Engineer: The target is a PH domain-containing protein, or one domain of it: MEQQIEAKLTGTDSTIDGTLEPIAYGNFTKAYEFKSVDGTLHLIIAQEADGGWIRLTGTEPYLSSWIDELAAQVG

The starting nanobody is: QVQLVETGGGLVQAGGSLRLSCATSGFTISTNNVGWYRQAPGKERELVASIFINGRKIYADSVKGRFTISRDNAKNTISLEMNSLKPDDTAVYYCNIYDVETGTYGNWGQGTQVTVSS

The two are predicted to dock like this:
Amino acid sequence: MEQQIEAKLTGTDSTIDGTLEPIAYGNFTKAYEFKSVDGTLHLIIAQEADGGWIRLTGTEPYLSSWIDELAAQVG
Amino acid sequence: QVQLVETGGGLVQAGGSLRLSCATSGFTISTNNVGWYRQAPGKERELVASIFINGRKIYADSVKGRFTISRDNAKNTISLEMNSLKPDDTAVYYCNIYDVETGTYGNWGQGTQVTVSS
């Protein structure tokens, strides 16, 4: 199995700790699933053909800045 | 059925304050993510602030430090305290809930107009 990594998002008062795991999602060549440790925040992101990252689904509401933060942590 | 009614909007001068209130019925707000959104003419509706089911509060960058979201579970109300208002805050403000189990929003209300004059 591909190894999940630790990941963090910027919260209002503190970081939101969680994990990023590579996943298969549709026809995307790169997709990842973020899950917060407390189970309240879930985001699936994928890389588009031009190299940009988008949110596919997950918990709502969310901050669009979180998608950029996760993309930077995927490398 | 989930019903949400927004009140408290109005016309204020830049630098002023308003408090919005959202009366909710037909559900328990403590078991949902709740939030305030806004829509200016010609723009998409955007998140302003939210309280997650676990109590986590989030704010759009444009309102951090100026707006405060709160909820009162006993009264089934959600509030937004808006301070240091700017003309760019002019919009119709909506409250809503997000049911984390079904992945759906409640029905959008008519909203309340906030107009900030320079």

How does it sit?

Analyst: All structures and outcomes here are model predictions, so experiments might show something different. Numbering runs sequentially along each chain, not by an antibody scheme.

The binder's CDR2 supplies most contacts. Phe52 rests against target Leu41 and Pro61, and Ile58 against target Pro61, Tyr62, Leu63 and Trp66. Binder Asn54 and Arg56 make polar contacts with target Asp38 and Thr40, while CDR1 and CDR3 meet target Glu60.

Engineer: What comes of swapping the binder's serine 50 to methionine and isoleucine 58 to threonine, both in CDR2?

Analyst: Computed binding goes down sharply. Both original residues touch target Pro61, and the mutant cannot be placed reliably. Methionine may crowd the proline, or threonine may be too small and polar for the hydrophobic patch around it.

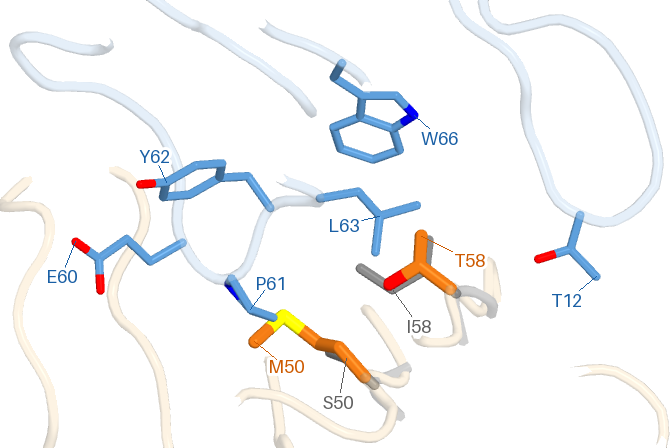
Serine 50 to methionine and isoleucine 58 to threonine, overlaid on the parent's pose near target Pro61 and Trp66, with old side chains gray, new ones orange and target residues blue. Here and below, any dashes link polar atoms that lie close in one sampled model; the text goes by what most predictions agree on, which may be fewer bonds.

Engineer: And serine 50 to leucine with phenylalanine 52 to isoleucine?

Analyst: That ranks far worse, with no dependable binding geometry. Removing the ring from target Leu41 and Pro61 while adding bulk beside it could spoil the fit.

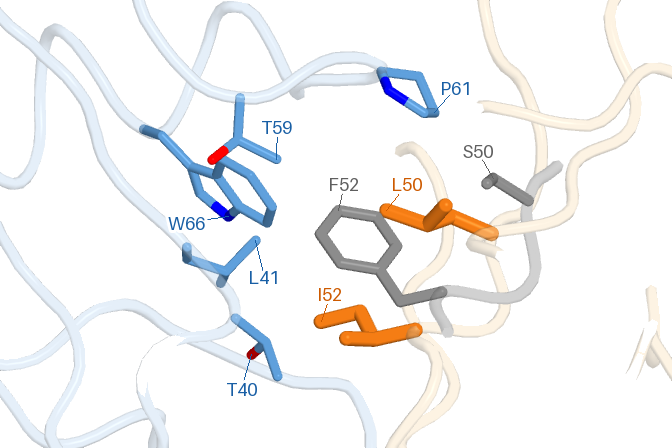
Serine 50 to leucine and phenylalanine 52 to isoleucine, near target Leu41 and Pro61.

Engineer: How about asparagine 33 to tyrosine in CDR1, plus tyrosine 59 to valine in CDR2?

Analyst: The pair is predicted to destabilize the complex greatly. Originally, Asn33 hydrogen-bonds to the backbone of target Glu60, and Tyr59 leans on target Thr12. The new arrangement is uncertain, but a bulky ring probably cannot reproduce the short amide's bond.

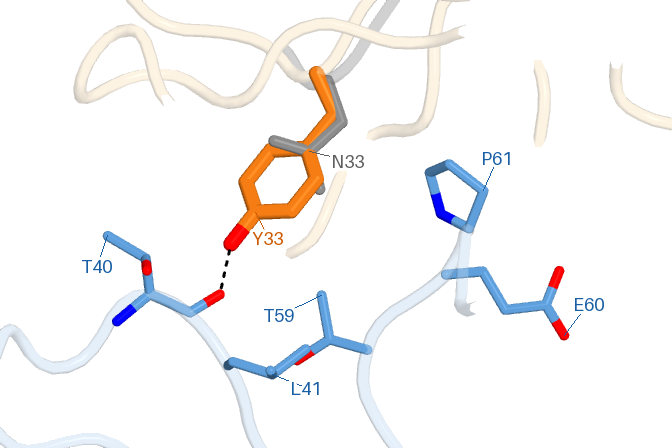
Asparagine 33 to tyrosine, near target Glu60 and Pro61.

Engineer: Phenylalanine 52 to leucine and asparagine 54 to aspartate?

Analyst: This mutant is far inferior by the score, and its placement is unresolved. Asn54 hydrogen-bonds to target Asp38 and Thr40, so aspartate may bring like charges together. Leucine also offers target Pro61 no aromatic face.

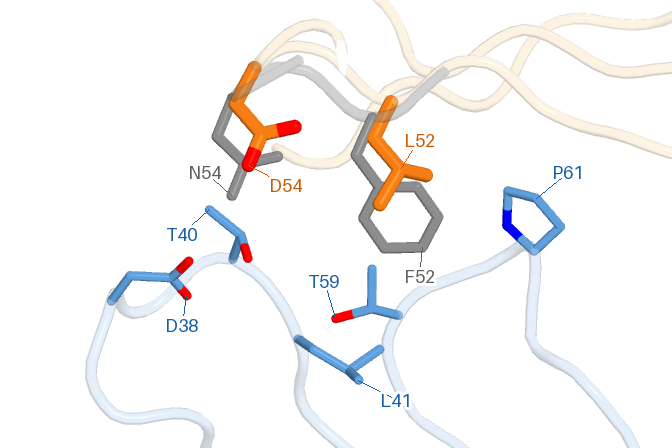
Phenylalanine 52 to leucine and asparagine 54 to aspartate, near target Asp38, Thr40 and Pro61.

Engineer: What about isoleucine 53 to threonine in CDR2 and tyrosine 98 to asparagine in CDR3?

Analyst: Computed binding is about unchanged, so the starting design remains the parent sequence. Either residue at 53 only grazes target Thr40, and Asn98 lies against target Glu60 as tyrosine does. Binder Phe52 adds a contact with target Trp66, without evident benefit.

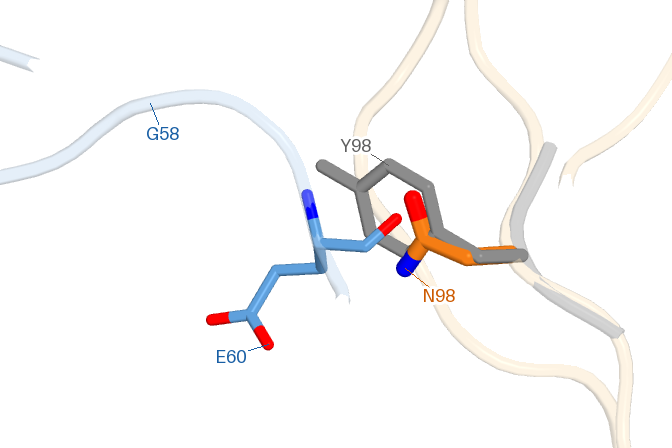
Tyrosine 98 to asparagine, beside target Gly58 and Glu60.

Engineer: Suppose we take phenylalanine 52 to tyrosine and isoleucine 53 to tyrosine.

Analyst: Computed binding goes up, and both swaps enter the parent sequence. Tyr52 keeps the ring's contacts, reaches target Thr59 and hydrogen-bonds to the backbone of target Pro61, which phenylalanine's side chain cannot do. Tyr53 settles against target Thr40, although binder Asn54 loses its bond there. Either tyrosine could account for the gain.

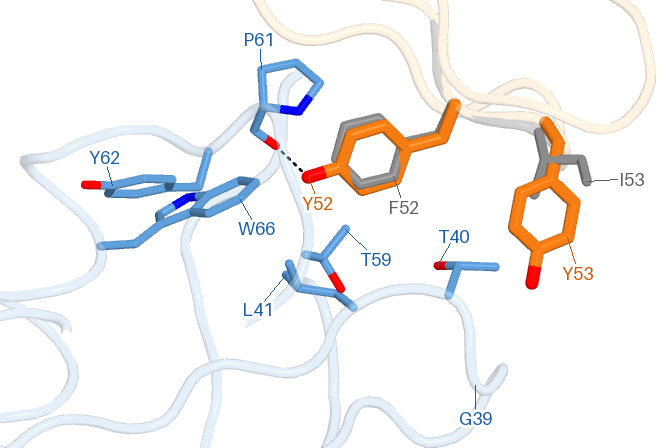
Phenylalanine 52 to tyrosine and isoleucine 53 to tyrosine, near target Thr40, Leu41 and Pro61.

Engineer: From there, tyrosine 52 to phenylalanine, with tyrosine 105 to glutamine in CDR3?

Analyst: Together they are predicted to weaken binding substantially. Phe52 retains only its packing on target Pro61. Tyr105 both lies against and hydrogen-bonds to target Glu60, which Gln105 hardly reaches. Both losses may matter.

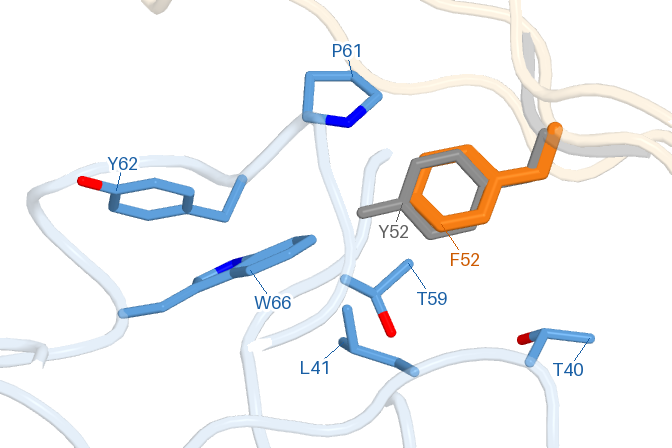
Tyrosine 52 to phenylalanine, near target Leu41, Thr59 and Pro61.

Engineer: Isoleucine 58 to methionine and tyrosine 105 to leucine?

Analyst: The mutant ranks far worse. Met58 trades target Pro61 for Gly11, and Leu105 still touches target Glu60 but cannot hydrogen-bond to it. Hydrophobic character alone seems insufficient at one or both positions.

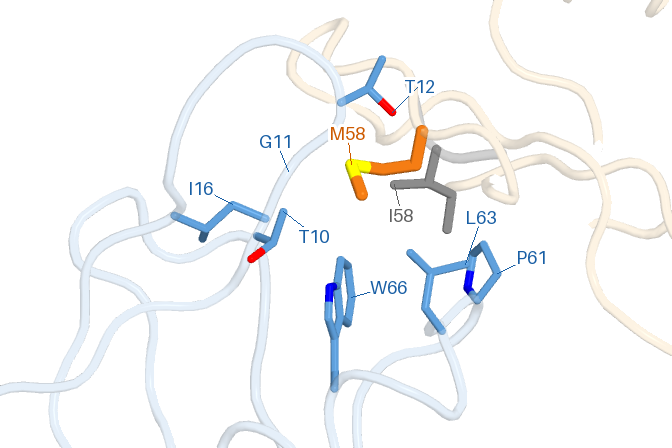
Isoleucine 58 to methionine, among target Gly11, Pro61, Leu63 and Trp66.

Engineer: How do arginine 56 to phenylalanine and tyrosine 59 to threonine fare?

Analyst: This mutant is superior by the score and becomes the parent sequence. Arginine's salt bridge to target Asp38 and hydrogen bond to Thr40 give way to ring packing on target Gly11, Thr15, Ile16 and Trp66. Binder Thr59 hydrogen-bonds to target Thr12 through both side chain and backbone, where tyrosine only packs.

Nearby, binder Lys57 gains a backbone-to-backbone bond with that threonine, Tyr52 reaches target Trp66, and Asn54 regains its bond to target Thr40. Together, these gains plausibly outweigh the salt bridge.

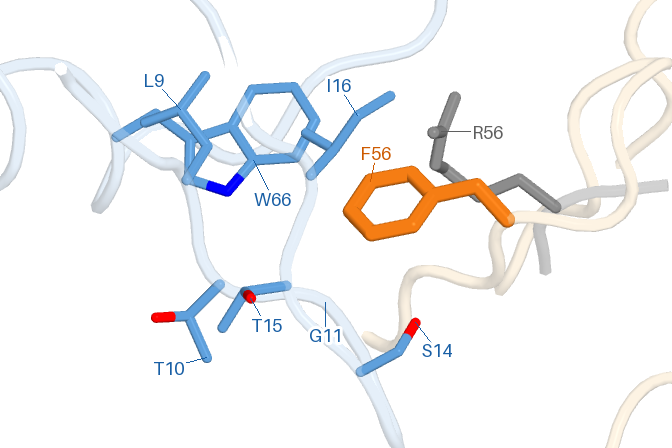
Arginine 56 to phenylalanine, near target Gly11, Thr15, Ile16 and Trp66.

Engineer: And serine 50 to valine with phenylalanine 56 to methionine?

Analyst: Computed binding goes down. Valine touches target Pro61 as serine does. Met56 meets target Ile16 and Leu41 but misses Gly11, Thr15 and Trp66, and binder Lys57 and Ile58 lose their backbone bonds to target Thr12. A flexible chain may support this region less well than a flat ring.

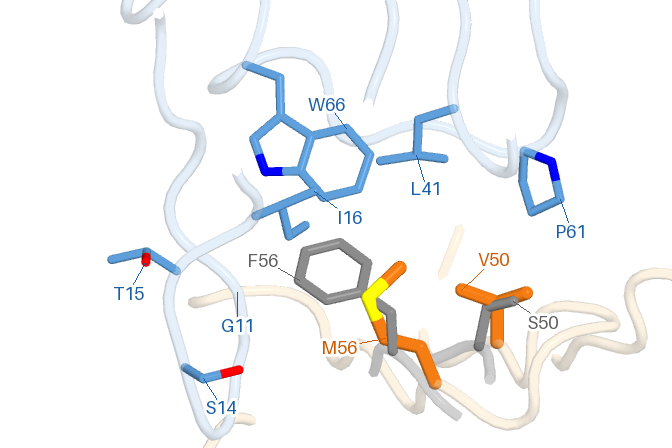
Serine 50 to valine and phenylalanine 56 to methionine, near target Ile16, Leu41 and Pro61.

Engineer: Threonine 59 to isoleucine and tyrosine 98 to isoleucine?

Analyst: They are predicted to destabilize the complex considerably. Ile59 keeps the backbone bond to target Thr12 but lacks a hydroxyl for the side-chain bond. Ile98 touches target Pro61 as well as Glu60. The missing hydroxyl may contribute, along with contacts lost by binder Tyr52, Asn54 and Phe56.

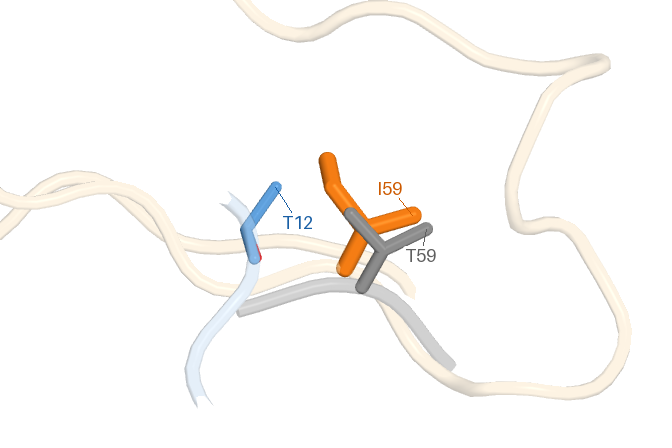
Threonine 59 to isoleucine, beside target Thr12.

Engineer: What of lysine 57 to leucine and isoleucine 58 to leucine?

Analyst: That ranks worse. Leu57 preserves the backbone bonds to target Thr12 and adds contact with Asp13. Leu58 keeps its hydrophobic partners but loses its backbone bond to target Thr12, while binder Tyr52 and Phe56 shed some packing. Altered branching may shift the segment.

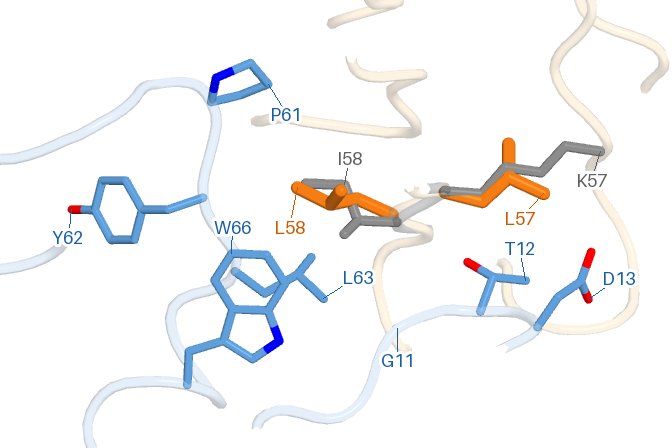
Lysine 57 to leucine and isoleucine 58 to leucine, near target Thr12, Asp13 and Trp66.

Engineer: Tyrosine 52 to isoleucine and isoleucine 58 to histidine?

Analyst: Computed binding falls steeply, and no trustworthy pose emerges. Both parent residues cover target Pro61 and Trp66. Losing tyrosine's ring and hydroxyl while adding a polar imidazole probably disrupts that shared patch.

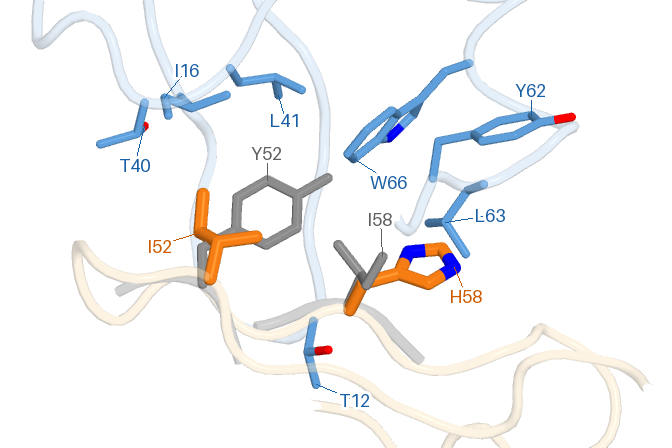
Tyrosine 52 to isoleucine and isoleucine 58 to histidine, overlaid on the parent's pose near target Leu41, Leu63 and Trp66.

Engineer: How about isoleucine 58 to lysine and tyrosine 105 to asparagine?

Analyst: By the score it is far inferior, and where it sits is unclear. Lysine would bring charge against target Leu63 and Trp66, while asparagine may be too short to replace tyrosine at target Glu60.

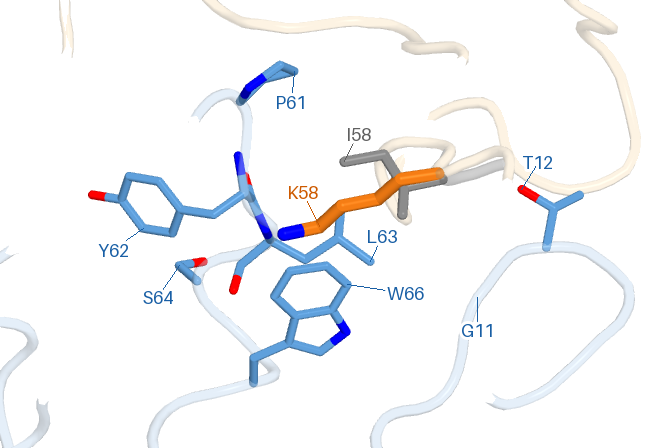
Isoleucine 58 to lysine, overlaid on the parent's pose near target Leu63 and Trp66.

Engineer: Phenylalanine 56 to arginine and isoleucine 58 to aspartate?

Analyst: These swaps are predicted to weaken binding greatly. Arg56 recovers the salt bridge to target Asp38 but forfeits most of the ring's packing. Asp58 hydrogen-bonds to the backbone of target Thr12, yet keeps only Trp66 from the target's hydrophobic patch. A carboxylate there is probably costly to strip of water.

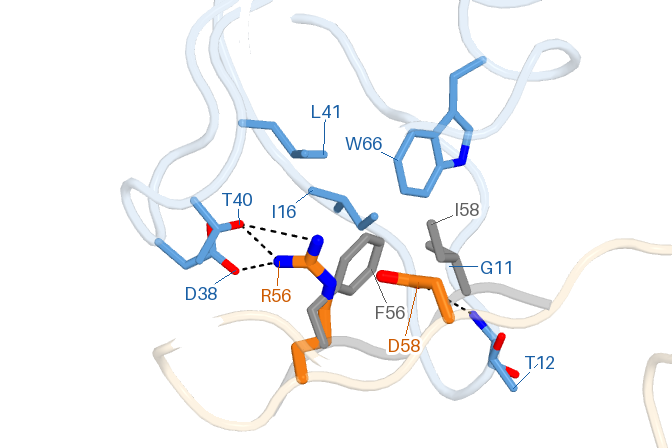
Phenylalanine 56 to arginine and isoleucine 58 to aspartate, near target Thr12, Asp38 and Trp66.

Engineer: And tyrosine 52 to lysine with tyrosine 98 to lysine?

Analyst: The mutant ranks far worse and has no reliable placement. Lys98 could in principle pair with target Glu60, where tyrosine packs, but Lys52 would put charge where a ring covers target Leu41, Pro61 and Trp66.

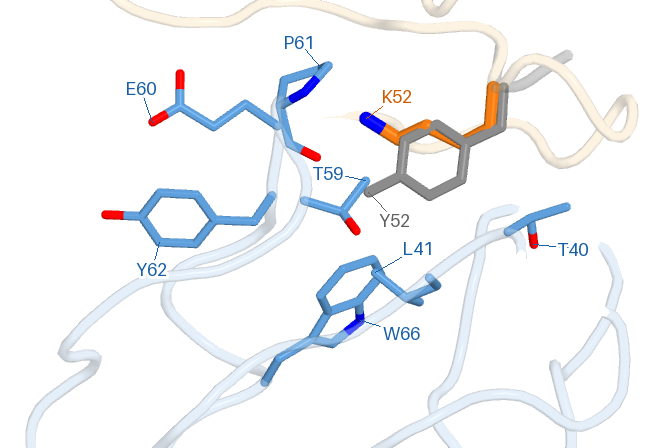
Tyrosine 52 to lysine, overlaid on the parent's pose near target Leu41, Pro61 and Trp66.

Engineer: Lysine 57 to isoleucine and threonine 59 to tyrosine?

Analyst: Computed binding drops a long way. Ile57 loses the backbone-to-backbone bond with target Thr12, Tyr59 replaces hydrogen bonds there with packing, and binder Ile58 loses its bond too. Thinning this network is a likely cause.

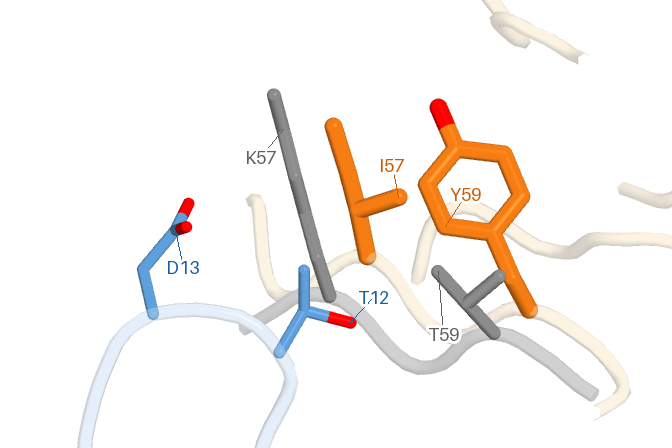
Lysine 57 to isoleucine and threonine 59 to tyrosine, beside target Thr12 and Asp13.

Engineer: Which design ranks best overall?

Analyst: The one combining phenylalanine 52 to tyrosine, isoleucine 53 to tyrosine, arginine 56 to phenylalanine and tyrosine 59 to threonine. It ranks far better than the start, with a confidently predicted interface: QVQLVETGGGLVQAGGSLRLSCATSGFTISTNNVGWYRQAPGKERELVASIYYNGFKITADSVKGRFTISRDNAKNTISLEMNSLKPDDTAVYYCNIYDVETGTYGNWGQGTQVTVSS

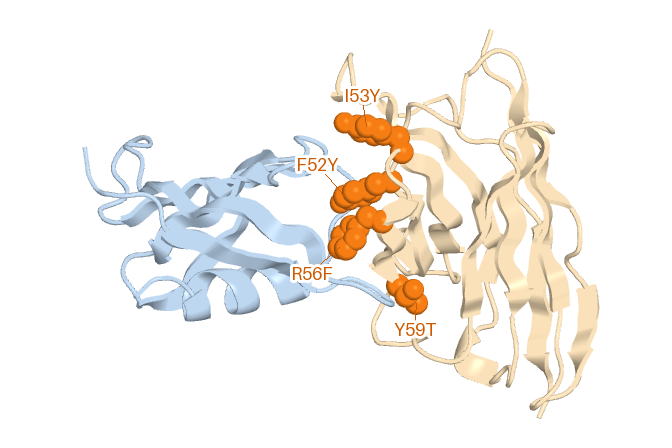
The whole final complex, with the target pale blue, the binder pale orange and side chains that differ from the start as orange spheres.

Engineer: So what does this target want from a binder?

Analyst: The predictions favor a CDR2 that covers the nonpolar surface around target Pro61 and Trp66 while hydrogen-bonding to target Thr12. On the binder, that means a ring with a hydroxyl at 52, an aromatic face at 56, isoleucine at 58 and a small hydroxyl side chain at 59. Tyr53 and Asn54 support these at target Thr40, as do Asn33 and Tyr105 at target Glu60.

They disfavor mutants with charge at binder positions 52, 54 or 58, extra bulk at 33 or 50, or fewer hydrogen bonds to target Thr12 and Glu60. Because the swaps all come in pairs, each single-position preference remains an inference.